User: The target is a DUF1987 domain-containing protein from the Bacteroidota/Chlorobiota group, possibly just one domain of it.

Target sequence: MSEDLKIDGTEDSPTIELNAERGEIVISGRSLPEDAFSFYAPVMNWISSYISSPKSESVFIFKLEYFNTASAKQIFKIVGMANDLSKTHKVSVKWYYDEGDRDMLSSGERFSKLTNLPFEYIQN

Starting nanobody, numbered sequentially like the target: QVQLQESGGGLVQPGGSLRLSCAASGDISSIVFMGWYRQSPGKQRELVATIIGGRIIGHVYSVKGRFTISRENAKNAWYLQMNSLKPEDTGVYYCHAFQKGGSQSWGQGTQVTVSS

Reply: All structures and outcomes here are model predictions, and none has been checked by experiment.

User: What happens with F33W in the nanobody's CDR1 and I57T in its CDR2?

Reply: Predicted affinity increases, so this mutant becomes the parent sequence. The binder's Phe33 lies against the target's helical Ala41 and Pro42, while the larger Trp33 rests on Pro42. Thr57 keeps the backbone hydrogen bond that Ile57 makes with the target's Asp8, and the binder's Ile52 gains contact with the target's Phe39. Since the mutations come together, neither can take the credit alone.

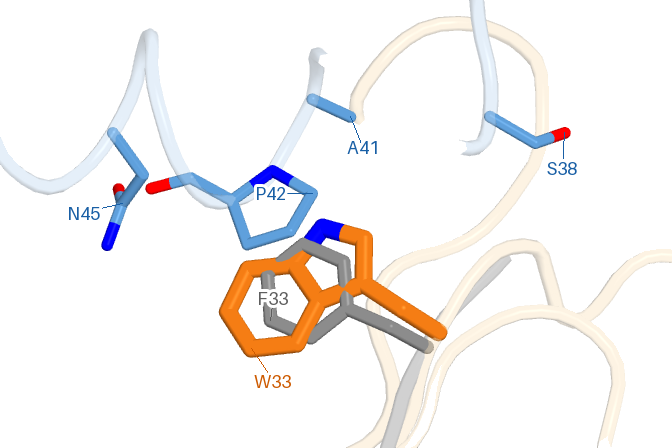
F33W beside the target's Ser38, Ala41, Pro42 and Asn45, with the old side chain gray, the new one orange and target residues blue. Only one of the repeated predictions is pictured each time, with dashes for its possible hydrogen bonds; only those that persist from model to model count as bonds in the text.

User: How about Q99L and K100Y in CDR3?

Reply: The mutant ranks far worse, and both mutations are dropped. Neither Gln99 nor Lys100 touches the target steadily in the parent sequence, yet with leucine and tyrosine there the nanobody can no longer be placed reliably. No lost side-chain contact accounts for this.

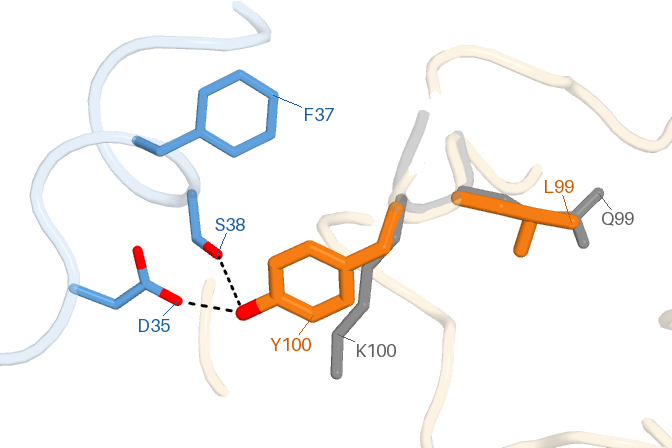
K100Y and Q99L, with the target's Asp35, Phe37 and Ser38.

User: And K100Y by itself?

Reply: It too is predicted to bind far worse and is set aside. Trading the flexible, charged lysine for an aromatic ring is enough to leave the binding mode uncertain in this background. As Lys100 has no stable partner on the target, the cause is unclear.

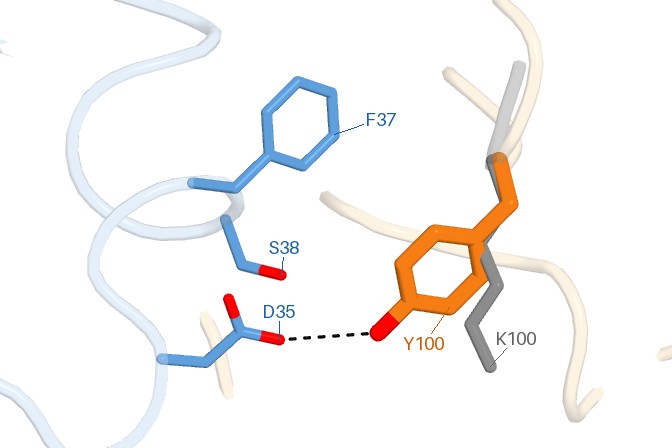
K100Y near the target's Asp35, Phe37 and Ser38.

User: What does I52G do in CDR2?

Reply: Predicted affinity decreases sharply, so the parent sequence stands. The binder's Ile52 sits against the target's Ile7, Phe39 and Pro42, and glycine loses that contact. The binder's Trp33 gains a hydrogen bond to the target's Ser38 backbone and contact with Phe39, without making up the loss. Removing the side chain probably leaves a gap or loosens the loop.

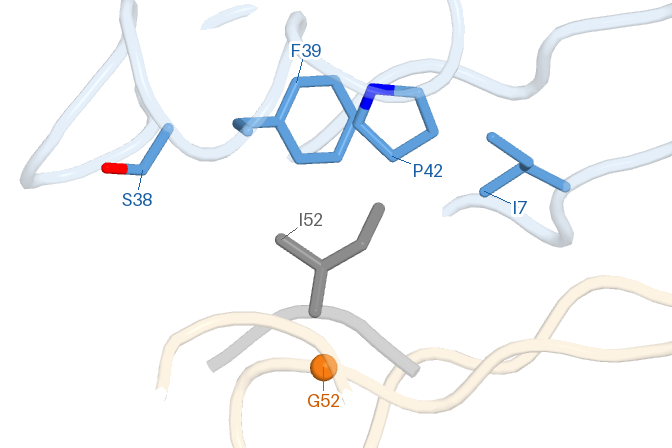
I52G with the target's Ile7, Ser38, Phe39 and Pro42.

User: What about G102D in CDR3?

Reply: This mutant ranks better and becomes the parent sequence. Neither Gly102 nor Asp102 has a lasting contact with the target, so the interface offers no explanation. Aspartate might restrict the loop's flexibility, but that is a guess.

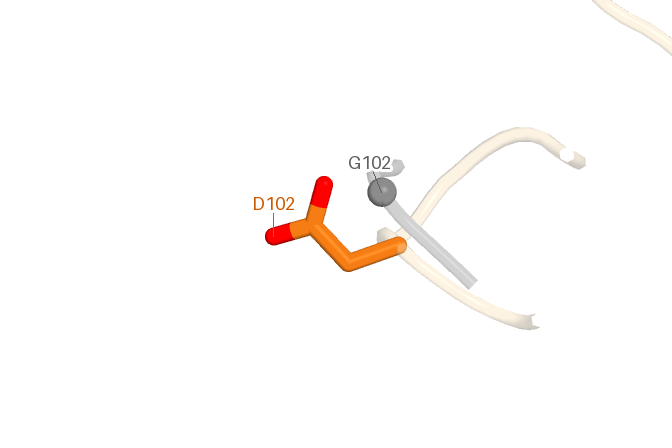
G102D, with no target residue close enough to be drawn.

User: Does G53S in CDR2 change anything?

Reply: Predicted binding is essentially unchanged, and the parent sequence keeps glycine. Gly53 makes no regular contact, while Ser53 just grazes the target's Ser38. There seems to be room for a small polar side chain, though it brings no evident benefit here.

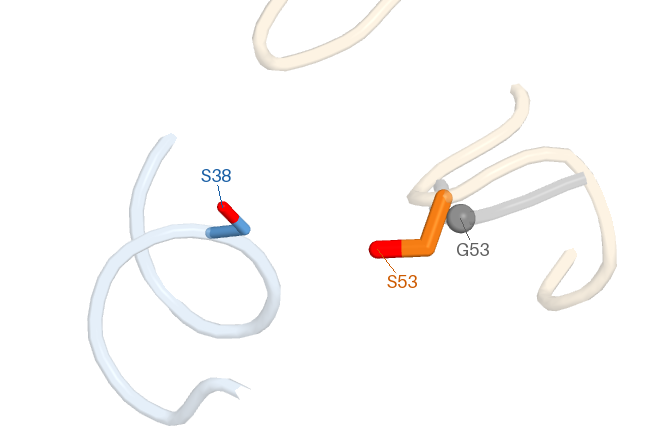
G53S next to the target's Ser38.

User: What is the effect of I52T?

Reply: It is predicted to strengthen binding and is carried forward. In the parent sequence, Ile52 touches the target's Ser38, Phe39 and Pro42, whereas Thr52 keeps only Ser38, so extra contact is not the reason. Threonine retains the branched shape that glycine lacks, and its smaller, more polar side chain may sit more comfortably beside a serine.

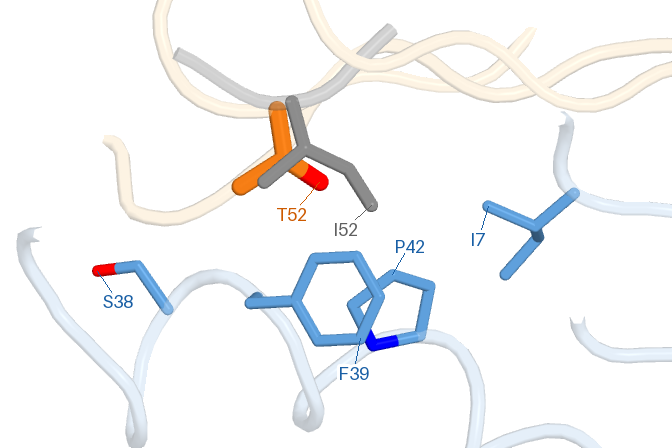
I52T among the target's Ile7, Ser38, Phe39 and Pro42.

User: And I56A, further along CDR2?

Reply: The mutant ranks worse, so Ile56 stays. Both isoleucine and alanine touch the target's Phe39, but a methyl group presumably covers less of the ring. Nearby, the binder's Thr52 shifts from the target's Ser38 to Phe39 and Pro42, and the binder's His59 gains side-chain contact with the target's Lys6. These adjustments do not compensate.

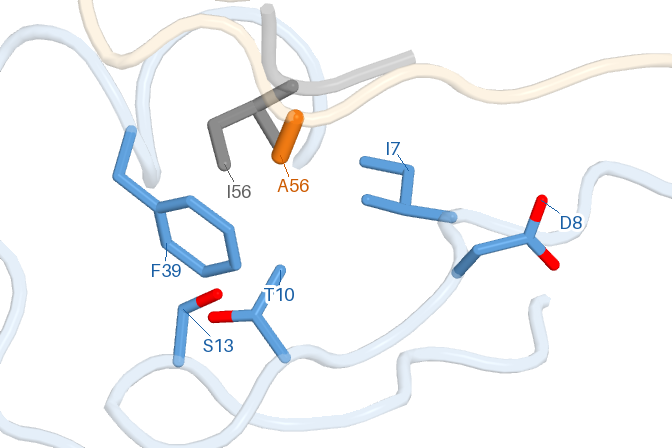
I56A with the target's Ile7, Asp8, Thr10, Ser13 and Phe39.

User: How does G58N in CDR2 fare?

Reply: Predicted affinity decreases steeply, and the mutation is rejected. Gly58 skims the target's strand at Leu5, Lys6 and Ile7, between binder residues 57 and 59, which hydrogen-bond to the target's backbone. With asparagine, no dependable complex emerges. The two backbones may run too close together to admit a side chain.

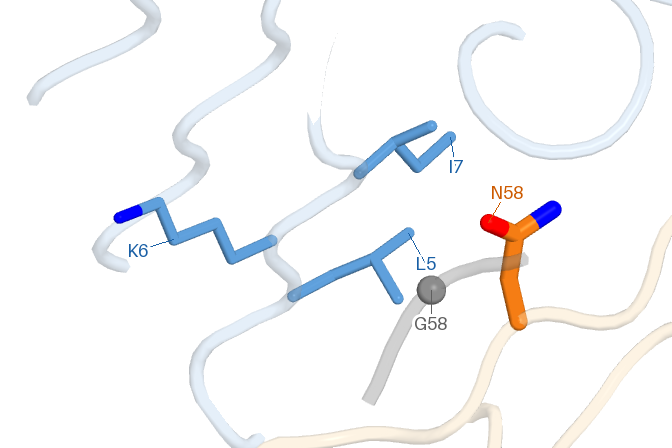
G58N alongside the target's Leu5, Lys6 and Ile7.

User: What if V32S in CDR1 is combined with I56A, T57F and H59N?

Reply: The combination is predicted to bind far worse and is discarded. In the parent sequence, Val32 rests on the target's Phe37 and Ser38, Ile56 meets Phe39, and Thr57 and His59 pair with the backbones of Asp8 and Lys6. The mutant has no trustworthy placement. Less hydrophobic cover and disturbed strand pairing are both plausible, but only I56A is known to be unfavorable by itself.

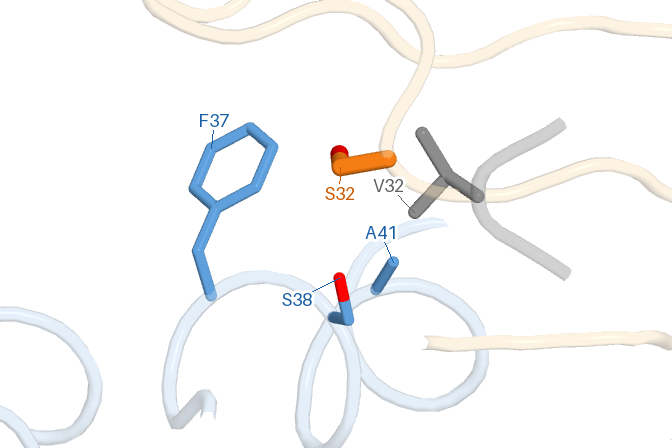
V32S facing the target's Phe37, Ser38 and Ala41.

User: What about V32T and W33Y, with R55N and G58V in CDR2?

Reply: This set ranks far worse, leaving the parent sequence as it is. There, Val32 and Trp33 cover the target's helix, with Trp33 now on Ala41, Pro42 and Asn45, while Arg55 has no fixed partner. The mutant's position on the target is unresolved. Valine at 58 could crowd the target's strand, as suspected for asparagine, though the mutations cannot be separated.

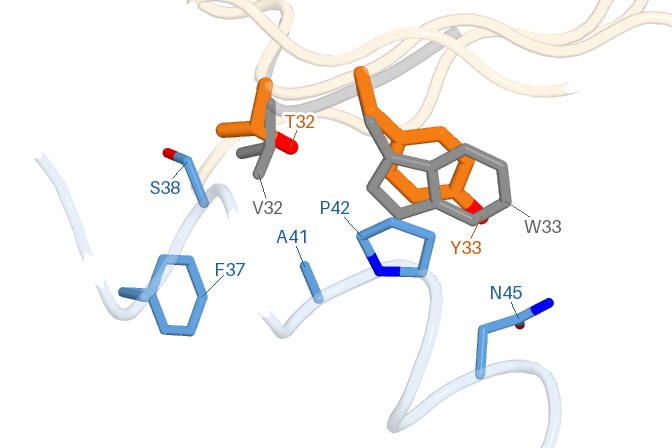
W33Y and V32T laid onto the earlier design's pose, with the target's Phe37, Ser38, Ala41, Pro42 and Asn45.

User: And T50I, R55L, T57R and H59S, all in CDR2?

Reply: Together they are predicted to weaken binding greatly, and none is kept. The parent sequence has Thr50 against the target's Pro42, Arg55 free, and Thr57 and His59 bonded to the target's backbone. The mutant yields no convincing arrangement. Backbone bonds do not directly need a particular side chain, but new side chains may upset the geometry that supports them.

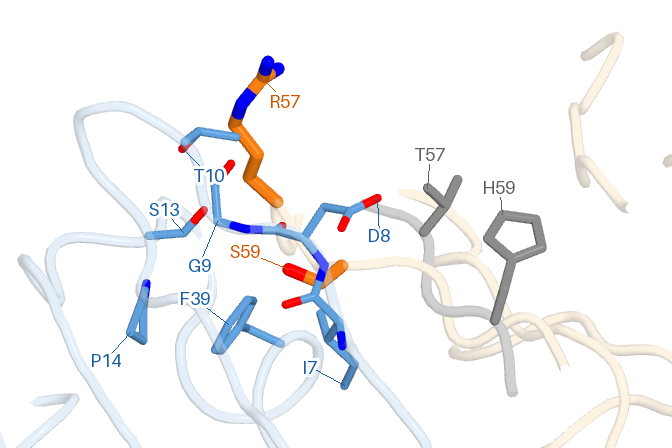
H59S and T57R laid onto the earlier design's pose, with nearby target residues including Ile7, Asp8 and Phe39.

User: What does R55S do alone?

Reply: Predicted affinity decreases, so arginine is retained. Neither Arg55 nor Ser55 holds a steady contact, and the binder's Thr52 actually gains one with the target's Pro42. Arginine's positive charge may be loosely attracted to acidic target residues such as Glu34, but the contacts do not establish that.

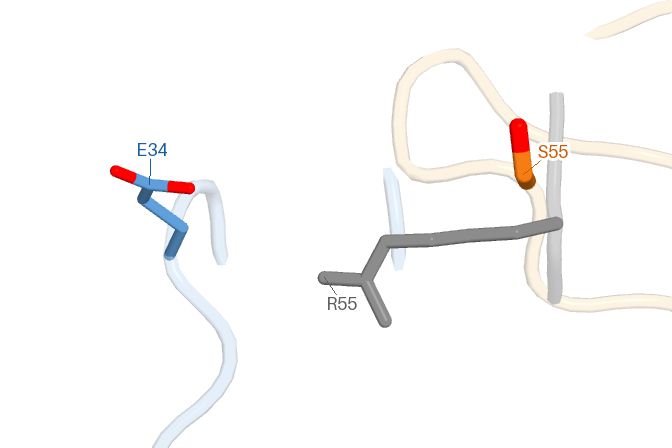
R55S with the target's Glu34.

User: How do T52S, T57D, G58P and H59I work out?

Reply: The mutant ranks far worse and is not adopted. It alters Thr52, which touches the target's Ser38, and the stretch from 57 to 59 that follows the target's strand, and no reliable docking remains. Proline could distort that stretch, and Asp57 could repel the target's Asp8, but neither effect is isolated here.

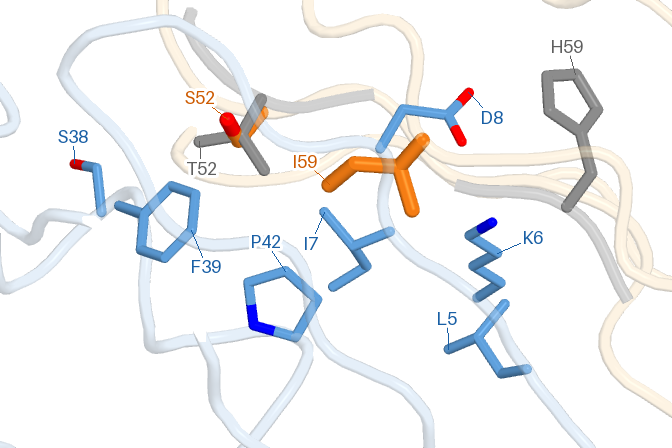
H59I and T52S laid onto the earlier design's pose, with target residues including Lys6, Ile7, Ser38 and Phe39.

User: What about just T57L?

Reply: It is predicted to bind far worse, so Thr57 stays. Threonine pairs with the backbone of the target's Asp8, while the leucine mutant has no well-defined complex. The original isoleucine makes that bond too, so hydrophobicity alone is an unlikely cause. Threonine and isoleucine both branch at the beta carbon, which favors an extended strand, and that may be what leucine lacks.

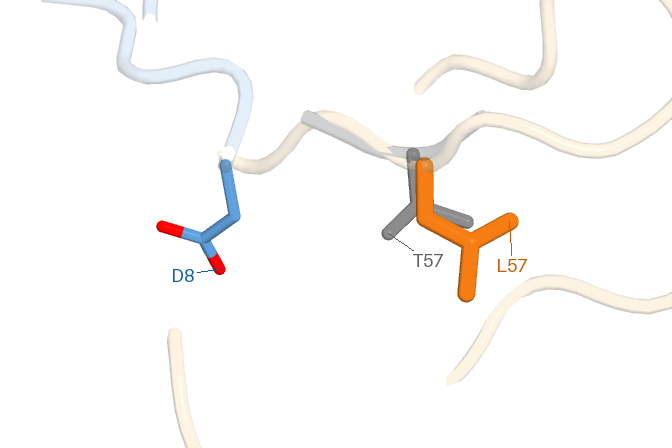
T57L beside the target's Asp8.

User: What happens on reverting position 33 with W33F?

Reply: The mutant ranks about the same, and the parent sequence keeps tryptophan. Phe33 meets the target's Ala41, Pro42 and Asn45 just as Trp33 does, so either ring seems adequate. This hints that I57T mattered more in the first mutant, although the background has since changed.

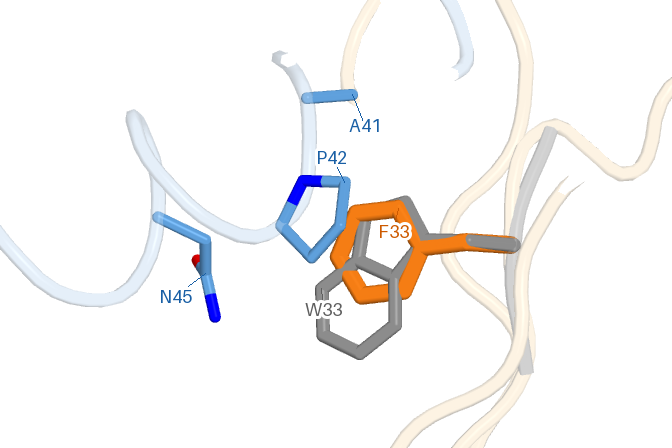
W33F against the target's Ala41, Pro42 and Asn45.

User: And M34I in CDR1, G53S in CDR2, and F98N and K100Y in CDR3?

Reply: Predicted affinity increases, making this the new parent sequence. Unlike Gly53 and Lys100, both replacements engage the target: Ser53 hydrogen-bonds to Ser38, and Tyr100 hydrogen-bonds to Asp35 while leaning on Phe37. The binder's Thr52 also reaches the target's Pro42, and Thr57 adds a hydrogen bond to Asp8. Binder positions 34 and 98 have no steady contact before or after.

Alone in earlier backgrounds, G53S is neutral and K100Y strongly unfavorable. Perhaps Ile34, Asn98 or the intervening mutations help position the tyrosine, but the gain belongs to the whole set.

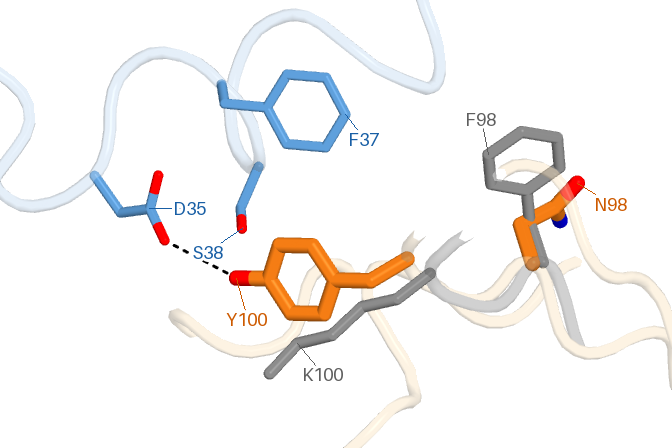
K100Y and F98N, with the target's Asp35, Phe37 and Ser38.

User: What does G58P do on this parent sequence?

Reply: It is predicted to weaken binding severely and is dropped. Gly58 lightly brushes the target's Leu5, Lys6 and Ile7, whereas the proline mutant cannot be positioned with confidence. Proline adds bulk and constrains the backbone, which fits the idea that this close pairing needs glycine.

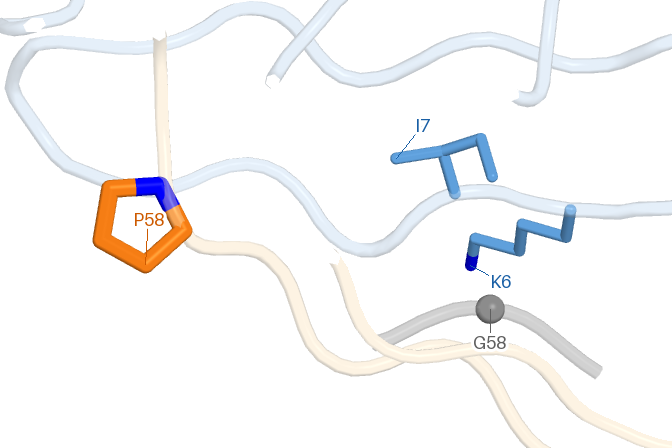
G58P laid onto the earlier design's pose, by the target's Lys6 and Ile7.

User: How about W33F, R55G, I56S and N98F?

Reply: This mutant ranks worse, so the parent sequence is unchanged. Phe33 preserves the helix contacts, Ser56 still touches the target's Phe39, and positions 55 and 98 remain without stable partners. However, the binder loses the hydrogen bond from Tyr100 to the target's Asp35 and the backbone bond from Ser62 to Glu3. Shrinking residues 55 and 56 is unfavorable in earlier single mutants and may contribute, as might the return of Phe98.

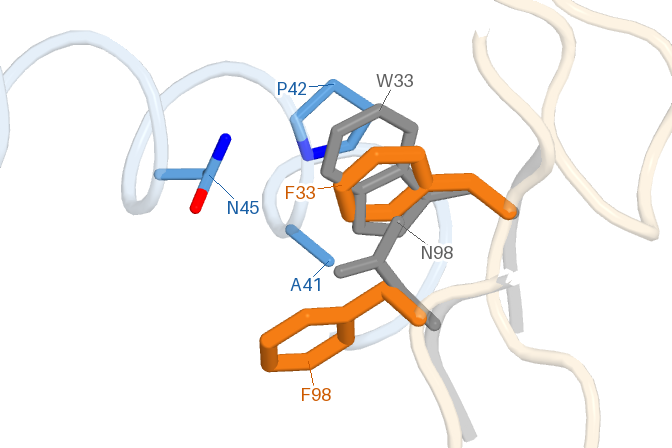
W33F and N98F, with the target's Ala41, Pro42 and Asn45.

User: Which design is best overall, and what does this target want?

Reply: The best carries F33W, M34I, I52T, G53S, I57T, F98N, K100Y and G102D. It ranks far better than the start, with a confidently predicted interface.

Its sequence is: QVQLQESGGGLVQPGGSLRLSCAASGDISSIVWIGWYRQSPGKQRELVATITSGRITGHVYSVKGRFTISRENAKNAWYLQMNSLKPEDTGVYYCHANQYGDSQSWGQGTQVTVSS

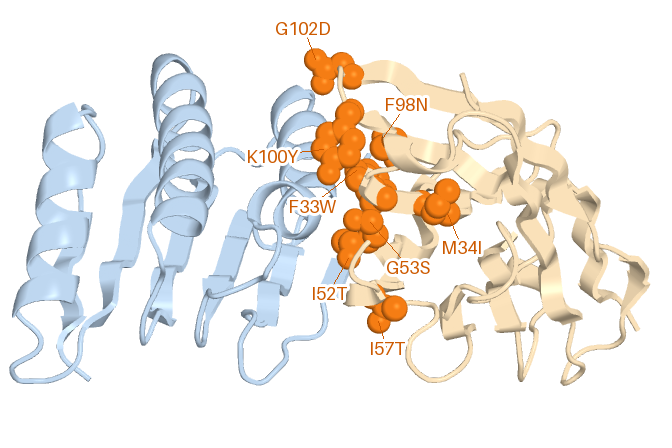
The final complex, with the target pale blue, the binder pale orange and side chains that differ from the start as orange spheres.

The predictions favor a binder that grips both the target's N-terminal strand and its helix. Along the strand, binder Thr57, His59 and Tyr61 pair with the backbones of target Asp8, Lys6 and Asp4. Framework Leu47 meets the target's Leu5, and Val60 and Ser62 meet Glu3. This stretch appears to need glycine at 58 and a beta-branched residue at 57.

On the helix, the predictions favor an aromatic ring at binder position 33 over the target's Ala41, Pro42 and Asn45, threonine at 52 by Ser38 and Pro42, and a sizable hydrophobic residue at 56 against Phe39. The binder's Val32 covers the target's Phe37 and Ser38. Ser53 and Tyr100 add hydrogen bonds to the target's Ser38 and Asp35, but are favored only in combination with Ile34 and Asn98. Arg55 and Asp102 are preferred despite lacking steady contacts.

The changes to avoid, by these predictions, are glycine at 52, small residues at 55 or 56, leucine at 57, a side chain at 58, and tyrosine at 100 without its accompanying mutations.